# Antibody Fv designs against a conserved domain protein from Eubacteriales

Target sequence: MINNKFSVLLGERLIKITEISERTGVSRTTLTNLYYKRSKSISFDVLNKLCEFFDCSIEDIIEFKK

Starting heavy (HC) and light (LC) chains, each numbered sequentially: VH: QVQLQESGPGLVKPSETLSLTCTVSGGSSSSGIRIWGWIRQPPGKGLEWIGSIYSSGNTLYNPSLKSRVTISVDTSKNQFSLKMNSMTAADTAVYYCARERLPRRDSSRGRSSLVFDYWGQGTLVTVSS VL: QSALTQPPSVSGAPGQRVAISCTGSSAIDDYFSGVHWYQQLPRTAPKLLIYGNDNRPSGVPDRFSGSQSGTSASLVITGLQPEDEADYFCQSFDVSLRANVFGTGTKVTVL

Predicted structure:
Amino acid sequence: MINNKFSVLLGERLIKITEISERTGVSRTTLTNLYYKRSKSISFDVLNKLCEFFDCSIEDIIEFKK
Amino acid sequence: QVQLQESGPGLVKPSETLSLTCTVSGGSSSSGIRIWGWIRQPPGKGLEWIGSIYSSGNTLYNPSLKSRVTISVDTSKNQFSLKMNSMTAADTAVYYCARERLPRRDSSRGRSSLVFDYWGQGTLVTVSS
Amino acid sequence: QSALTQPPSVSGAPGQRVAISCTGSSAIDDYFSGVHWYQQLPRTAPKLLIYGNDNRPSGVPDRFSGSQSGTSASLVITGLQPEDEADYFCQSFDVSLRANVFGTGTKVTVL
């Protein structure tokens, strides 16, 4: 099962979705849907932008369990 | 420790293009340093952010300068650069390159944001005929 | 003009407390991210002093502290020392401008 950890990452960093959106160019809708676990997919482009912004690895955003 | 060094001409003629390069050394070049900024300071005045670039090439520019500024990155050389067109005397300033980073939090208070945690020594650019 | 306004100067005797305000045109909580502070000694590059309103990087003395409330942030220096004589700048990200914004700067003079 793929676990979406984006809301945990934001809770650790306390950064506004609006700032992430304005700095990275990822839409507020995309980030909001990711935060509320509504997303069924995530593009490589979004993953790259988030990893650059947070200075983190992909497993800080999504992970596979089981 | 991360070190940044600006290089380029110290004198530019009016209407010409400024071209500066920042060379990054020390630290982790592939994982820990992914966002770069240019900031300038006219003599005796305050700091003005020019723009920022990600290693991927994503850029963000000061709206007041956006029409004349291009920032680029060469990850193979650990360098990023600034080009600013149509220079005038008002553009005379010390130009700094800096690293931007979203820091880990040390306290339970305050909201996080990108900081400029390491700066180059700066280079004076004079615009004069 | 600049969205972050600072007093042009503050002064104090050695050992005293000085405070520097950083005020936005709107509530900082609404339009700005965390506020950072930089120290610039004469003829040198700025150096990060405080980040995320109240966090001190390693190597910064604990006599430097920061806070944020409503429309302003504040940098406080207690036990003022001669080497603290410098320019101090606040900085944040203005989401509406999509821009990093520096404050107008404050010169601290040690009497």
């Amino acid at each position: 099962m793929i676990n979406n950890k984006f809301s945990v990452l934001l809770g650790e960093r306390l950064i506004k979705i609006t700032e992430i959106s304005e700095r990275t160019g990822v839409s507020r809708t995309t980030l909001t849907n990711l935060y509320y676990k509504r997303s069924k997919s995530i593009s490589f482009d979004v993953l790259n932008k988030l990893c650059e912004f947070f200075d983190c690895s992909i497993e800080d955003i999504i992970e596979f369990k089981k | 420790q991360v070190q940044l060094q600006e290089s380029g001409p110290g004198l530019v003629k009016p209407s010409e293009t400024l071209s500066l390069t920042c060379t990054v050394s020390g630290g982790s070049s592939s994982s820990g340093i992914r966002i770069w900024g240019w900031i300038r300071q006219p003599p005796g005045k305050g700091l003005e952010w020019i723009g920022s670039i990600y290693s991927s090439g994503n850029t963000l520019y000061n709206p007041s300068l956006k029409s004349r500024v291009t920032i680029s990155v060469d990850t193979s050389k650990n360098q990023f650069s600034l080009k600013m067109n149509s220079m005038t005397a008002a553009d005379t300033a010390v130009y700094y390159c800096a690293r931007e980073r979203l820091p880990r939090r040390d306290s339970s208070r305050g909201r996080s944001s990108l900081v400029f945690d390491y700066w180059g020594q700066g280079t004076l650019v004079t615009v004069s005929s | 003009q600049s969205a972050l306004t600072q007093p042009p100067s503050v002064s104090g005797a050695p050992g005293q407390r000085v405070a520097i305000s950083c005020t936005g045109s709107s509530a900082i909580d609404d339009y700005f991210s965390g506020v950072h502070w930089y120290q610039q000694l004469p003829r040198t590059a700025p150096k990060l002093l405080i980040y995320g309103n109240d966090n001190r990087p390693s190597g910064v003395p604990d006599r430097f502290s920061g806070s944020q409330s409503g429309t302003s942030a504040s940098l406080v220096i207690t036990g003022l020392q001669p080497e603290d004589e410098a320019d101090y700048f606040c900085q944040s990200f203005d989401v509406s401008l999509r821009a990093n914004v520096f404050g107008t700067g404050t010169k601290v003079t040690v009497l």

Nothing was measured in the laboratory: all structures and outcomes were computed predictions.

## The heavy-chain loops

As a result of HC R34K and S55V, the first design lost predicted affinity. HC Arg34 had rested against target Glu52, whereas the shorter lysine made no steady contact. HC Val55, like the serine, only grazed that glutamate. The salt bridge from HC Arg101 to target Asp55 also disappeared, and the starting design remained the template.

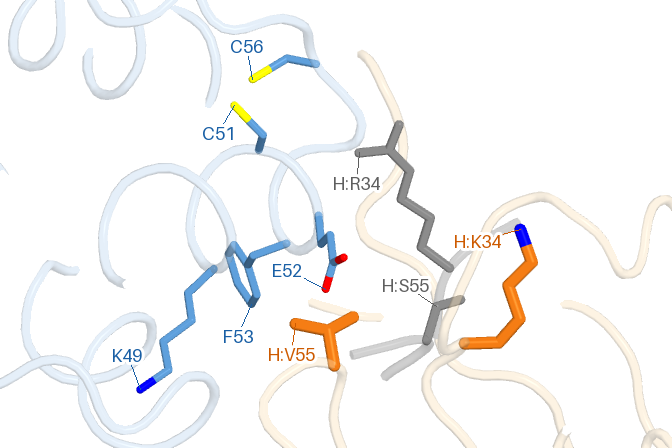
HC R34K and S55V near target Glu52 and Phe53, with old side chains in gray, new ones in orange and target residues in blue. Here and below, any dashes link polar atoms that lie close in one sampled model; the text goes by what most predictions agree on, which may be fewer bonds.

In the modelling, HC P103A with S112A appeared to compromise binding severely. HC Pro103 had brushed target Arg13, while HC Ser112 lay against it and formed a backbone hydrogen bond with target Leu14. The variant could not be placed reliably, possibly because CDR-H3 changed shape.

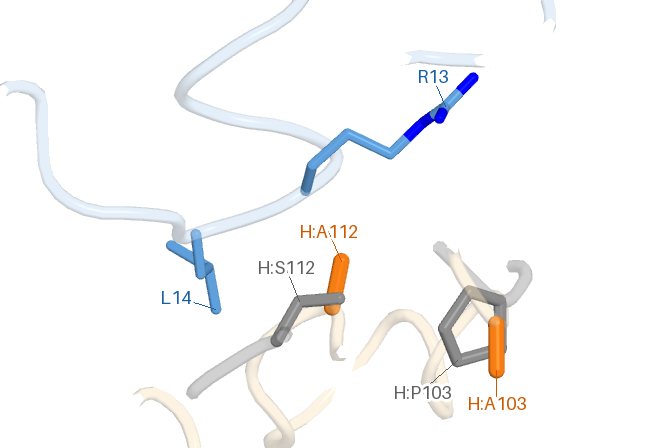
HC S112A and P103A beside target Arg13 and Leu14.

The HC L102V variant probably bound less strongly, according to the prediction. Leucine had contacted target Arg13 and Phe54; valine met Arg13 and Phe53 instead, suggesting that it was too short to reach as far into this hydrophobic patch. HC Arg101 also lost its salt bridge to target Asp55.

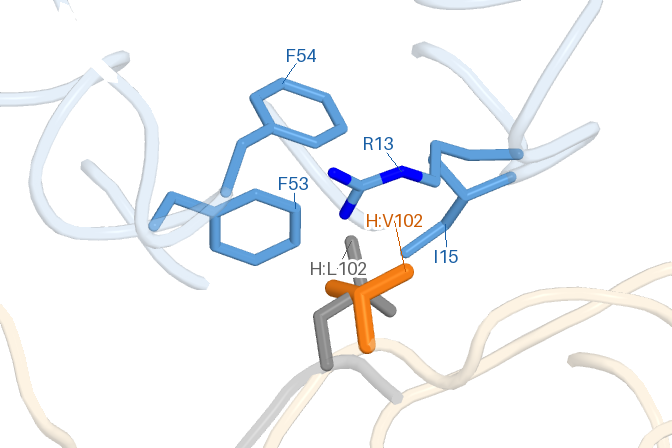
HC L102V among target Arg13, Ile15, Phe53 and Phe54.

## The surface around target Glu22 and Arg23

The LC D30I/R98S variant was predicted to bind the target worse, and yielded no dependable complex. LC Asp30 had only skimmed target Lys16, but LC Arg98 had held target Glu22 through packing, a salt bridge and a hydrogen bond to its backbone. Serine lacks the charge and reach for this, making it the likelier cause.

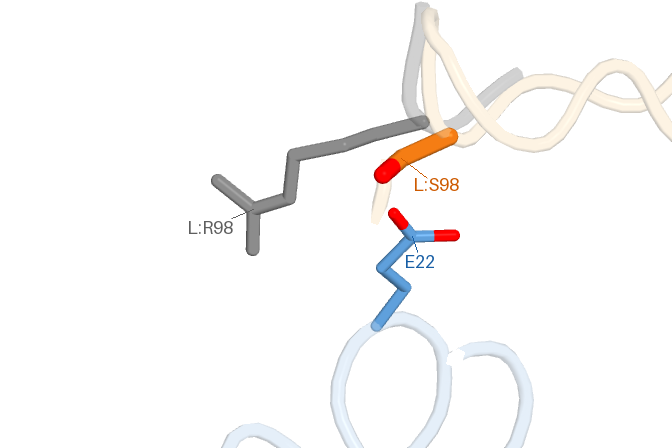
LC R98S beside target Glu22.

With HC Y54F and S112G, predicted affinity was gained, and this design became the template. HC Phe54 kept the tyrosine's contacts with target Glu52 and Phe53 and added Arg23. HC Gly112 gave up packing on target Arg13 but retained the backbone bond to Leu14, so the serine side chain seemed dispensable. HC Leu102 gained a backbone hydrogen bond to target Arg13, although HC Leu60 and LC Val95 lost some packing. Neither mutation was tested alone.

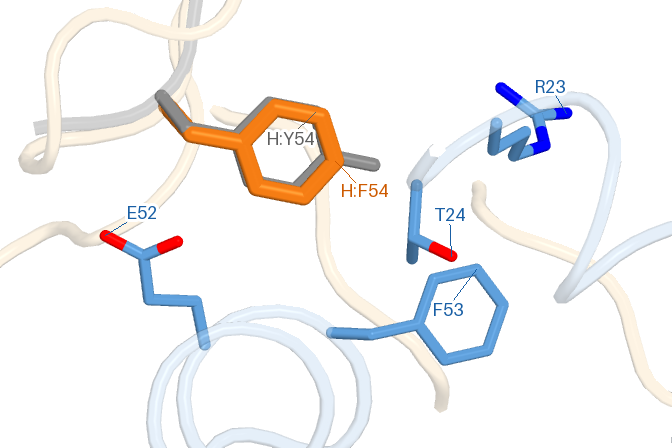
HC Y54F among target Arg23, Glu52 and Phe53.

HC R104K with LC N100W appeared to weaken modelled binding greatly. HC Arg104 had sat near the like-charged target Arg13, and lysine found no steady partner. LC Trp100 merely packed against target Arg23, replacing the asparagine's hydrogen bond, and LC Phe93 lost contact with target Glu19. The bulky indole may have suited this polar site poorly.

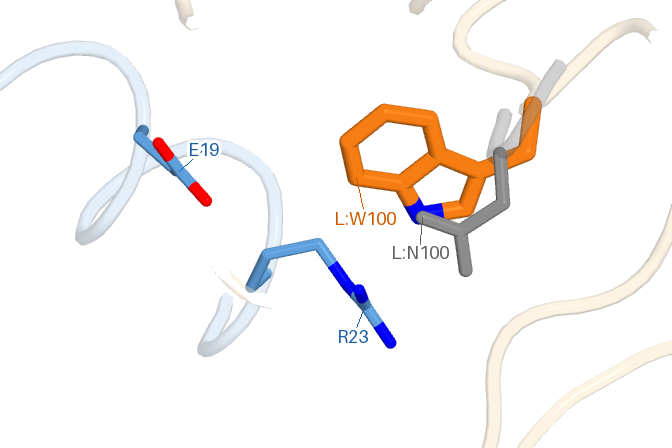
LC N100W beside target Glu19 and Arg23.

The HC L60M/L114G variant was expected to bind far less strongly, and had no credible docked position. HC Leu60 had been marginal to target Glu22 and Arg23, whereas HC Leu114 had lain against Arg23 and Phe53. Glycine would remove that nonpolar surface and loosen the loop, which plausibly mattered more.

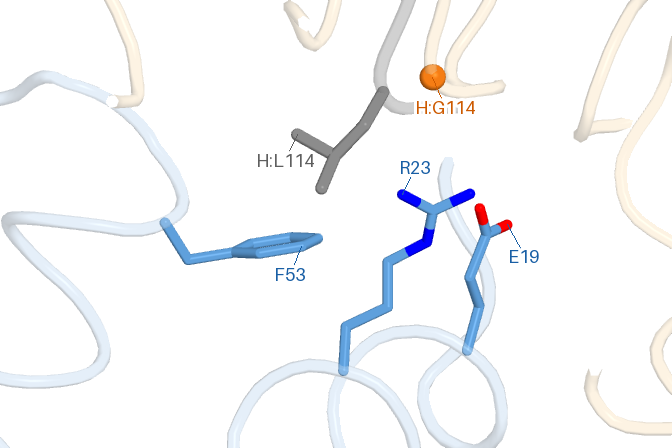
HC L114G near target Glu19, Arg23 and Phe53.

The HC R104F/LC F93I variant bound the target much worse in the prediction, again without a reliable placement. HC Arg104 had been close to target Arg13, and LC Phe93 had spanned target Glu19, Glu22 and Arg23. Isoleucine may not cover this helical face as a flat ring does, but the heavy-chain mutation could also have contributed.

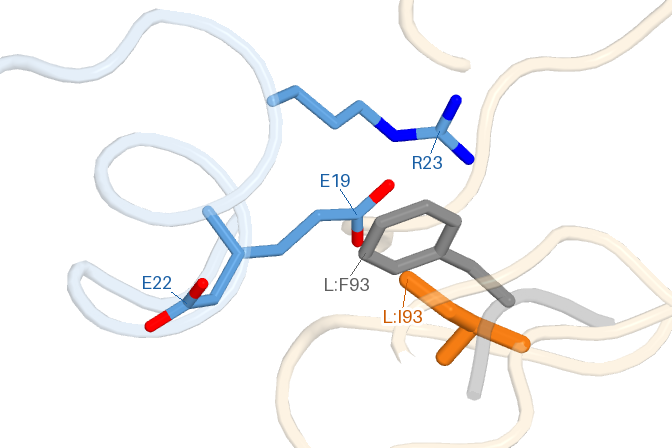
LC F93I near target Glu19, Glu22 and Arg23, with the variant laid onto the template's pose.

## CDR-H3 and the patch around target Phe53

As a result of HC L102V and LC R98K, much predicted affinity was lost. In this template, HC Leu102 contacted target Arg13, Ile15, Phe53 and Phe54; valine kept only Arg13 and Phe53 and lost the backbone hydrogen bond. LC Lys98 preserved the salt bridge to target Glu22 but not the bond to its backbone. Both replacements retained the general chemistry, suggesting that exact shape mattered.

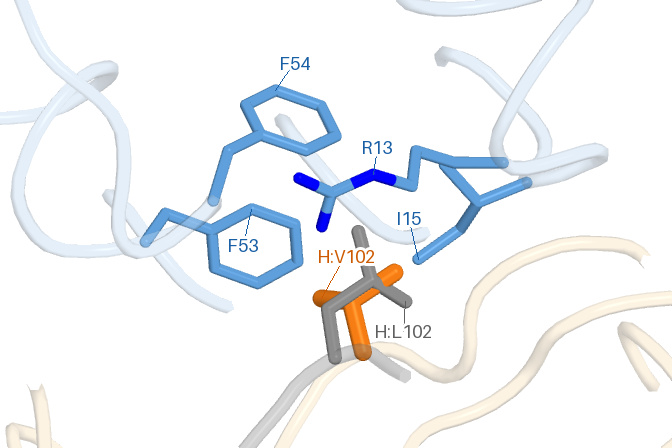
HC L102V against target Arg13, Ile15, Phe53 and Phe54.

By computation, HC F54E with R111V appeared to impair binding heavily, leaving the binding mode unresolved. The ring of HC Phe54 had contacted target Arg23, Glu52 and Phe53, and a glutamate there would probably be repelled by Glu52. HC Arg111 had packed against target Lys16 despite their like charges, a contact valine might not reach.

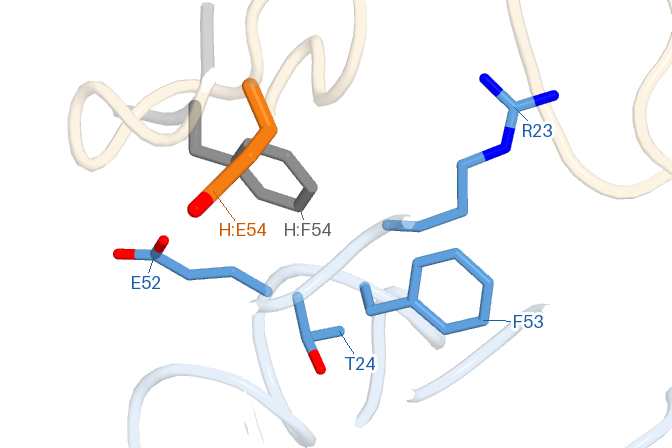
HC F54E near target Arg23, Glu52 and Phe53.

The HC G110S variant probably bound far less strongly, as modelled. Both residues only grazed target Leu14, so the contacts did not explain the loss. CDR-H3 may need a backbone conformation here that glycine adopts more easily.

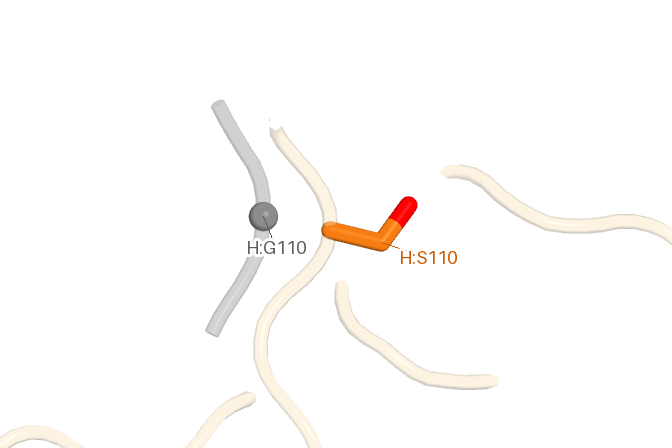
HC G110S, with no target residue close enough to be drawn.

The HC S55Q/R101H variant was predicted to bind the target better and became the template. HC Ser55 had by now formed a hydrogen bond to target Glu52, which glutamine gave up. HC Arg101 had drifted to the margin of target Asp55, whereas histidine packed against it and formed a hydrogen bond. The compact ring may have fitted better, though its effect was not isolated.

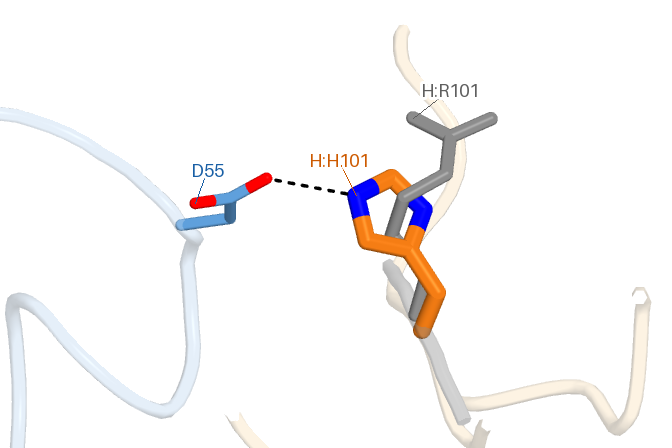
HC R101H beside target Asp55.

With HC F54L and LC F93A, computed affinity fell. HC Leu54 kept target Glu52 and gained Thr24 but lost Arg23 and Phe53. LC Ala93 retained only slight contact with target Glu19, and HC Ser113 lost its hydrogen bond to that residue. New contacts from HC Ile35 and Asn58 evidently did not offset the removal of the aromatic rings.

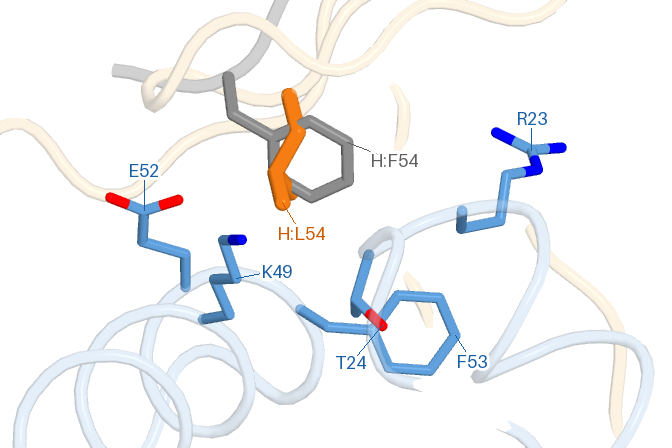
HC F54L among target Arg23, Thr24, Glu52 and Phe53.

## Acidic positions in CDR-H3 and CDR-L1

In the modelling, HC E100Y with LC D30E appeared to compromise binding sharply. HC Glu100 had formed a salt bridge with target Arg23, and the backbone of LC Asp30 had bonded to target Lys16. The antibody now docked differently, with HC Tyr100 against target Glu12 and LC Glu30 just reaching target Lys37. Losing the salt bridge may have unseated it.

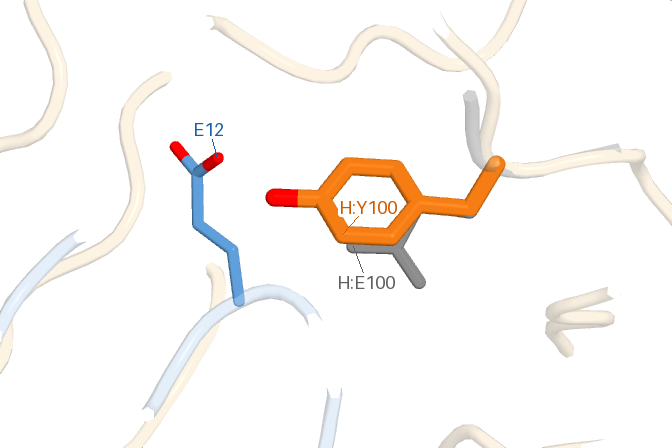
HC E100Y near target Glu12, with the template laid onto the new pose.

The HC D106L variant probably bound more strongly, by prediction, and was kept. Aspartate had made no steady contact, whereas leucine packed against target Arg13 and Leu14, which presumably offered it a nonpolar surface. HC Arg105 lost its packing on target Leu14, but HC Arg104 gained a salt bridge and a hydrogen bond with target Asp55, and the backbone of HC Leu114 bonded to target Glu19.

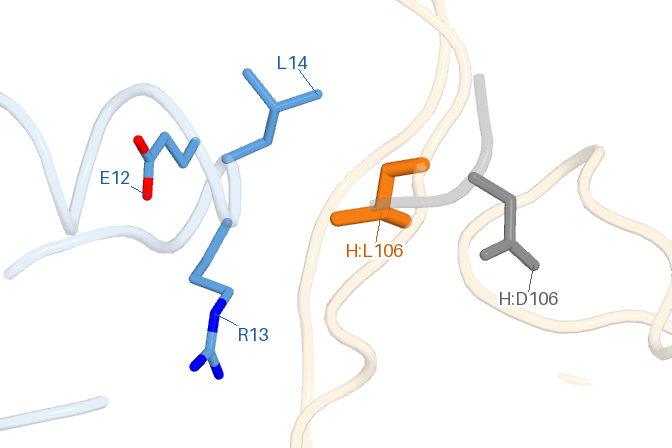
HC D106L near target Glu12, Arg13 and Leu14, with the template laid onto the new pose.

## The interface as a whole

The best design carried HC Y54F, S55Q, R101H, D106L and S112G, with the LC unchanged. It had a confidently modelled interface and was predicted to bind far better than the start.

Final sequences: VH: QVQLQESGPGLVKPSETLSLTCTVSGGSSSSGIRIWGWIRQPPGKGLEWIGSIFQSGNTLYNPSLKSRVTISVDTSKNQFSLKMNSMTAADTAVYYCAREHLPRRLSSRGRGSLVFDYWGQGTLVTVSS VL: QSALTQPPSVSGAPGQRVAISCTGSSAIDDYFSGVHWYQQLPRTAPKLLIYGNDNRPSGVPDRFSGSQSGTSASLVITGLQPEDEADYFCQSFDVSLRANVFGTGTKVTVL

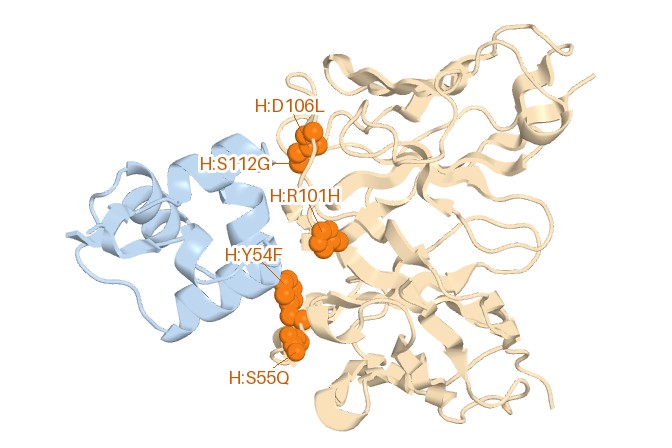
The final complex, with the target in pale blue, the antibody in pale orange and side chains that differ from the start as orange spheres.

The predictions favored nonpolar cover over target Arg13, Leu14, Ile15, Phe53 and Phe54. Single mutations supported leucine at HC 102 and 106, as well as glycine at HC 110 within the same loop. Evidence from paired mutations pointed to leucine at HC 114, glycine at HC 112 and phenylalanine at HC 54 and LC 93, the rings lying against target Arg23 and its neighbors.

Around this packing, the models favored matched polar partners: HC Glu100 and LC Asn100 for target Arg23, LC Arg98 for target Glu22, HC Ser113 for target Glu19, and HC Arg34, His101 and Arg104 for target Asp55. They disfavored shortening HC Leu102 or adding a side chain at HC 110. Less certainly, they argued against removing the aromatic rings, placing an acid beside target Glu52, or replacing interface arginines with lysine.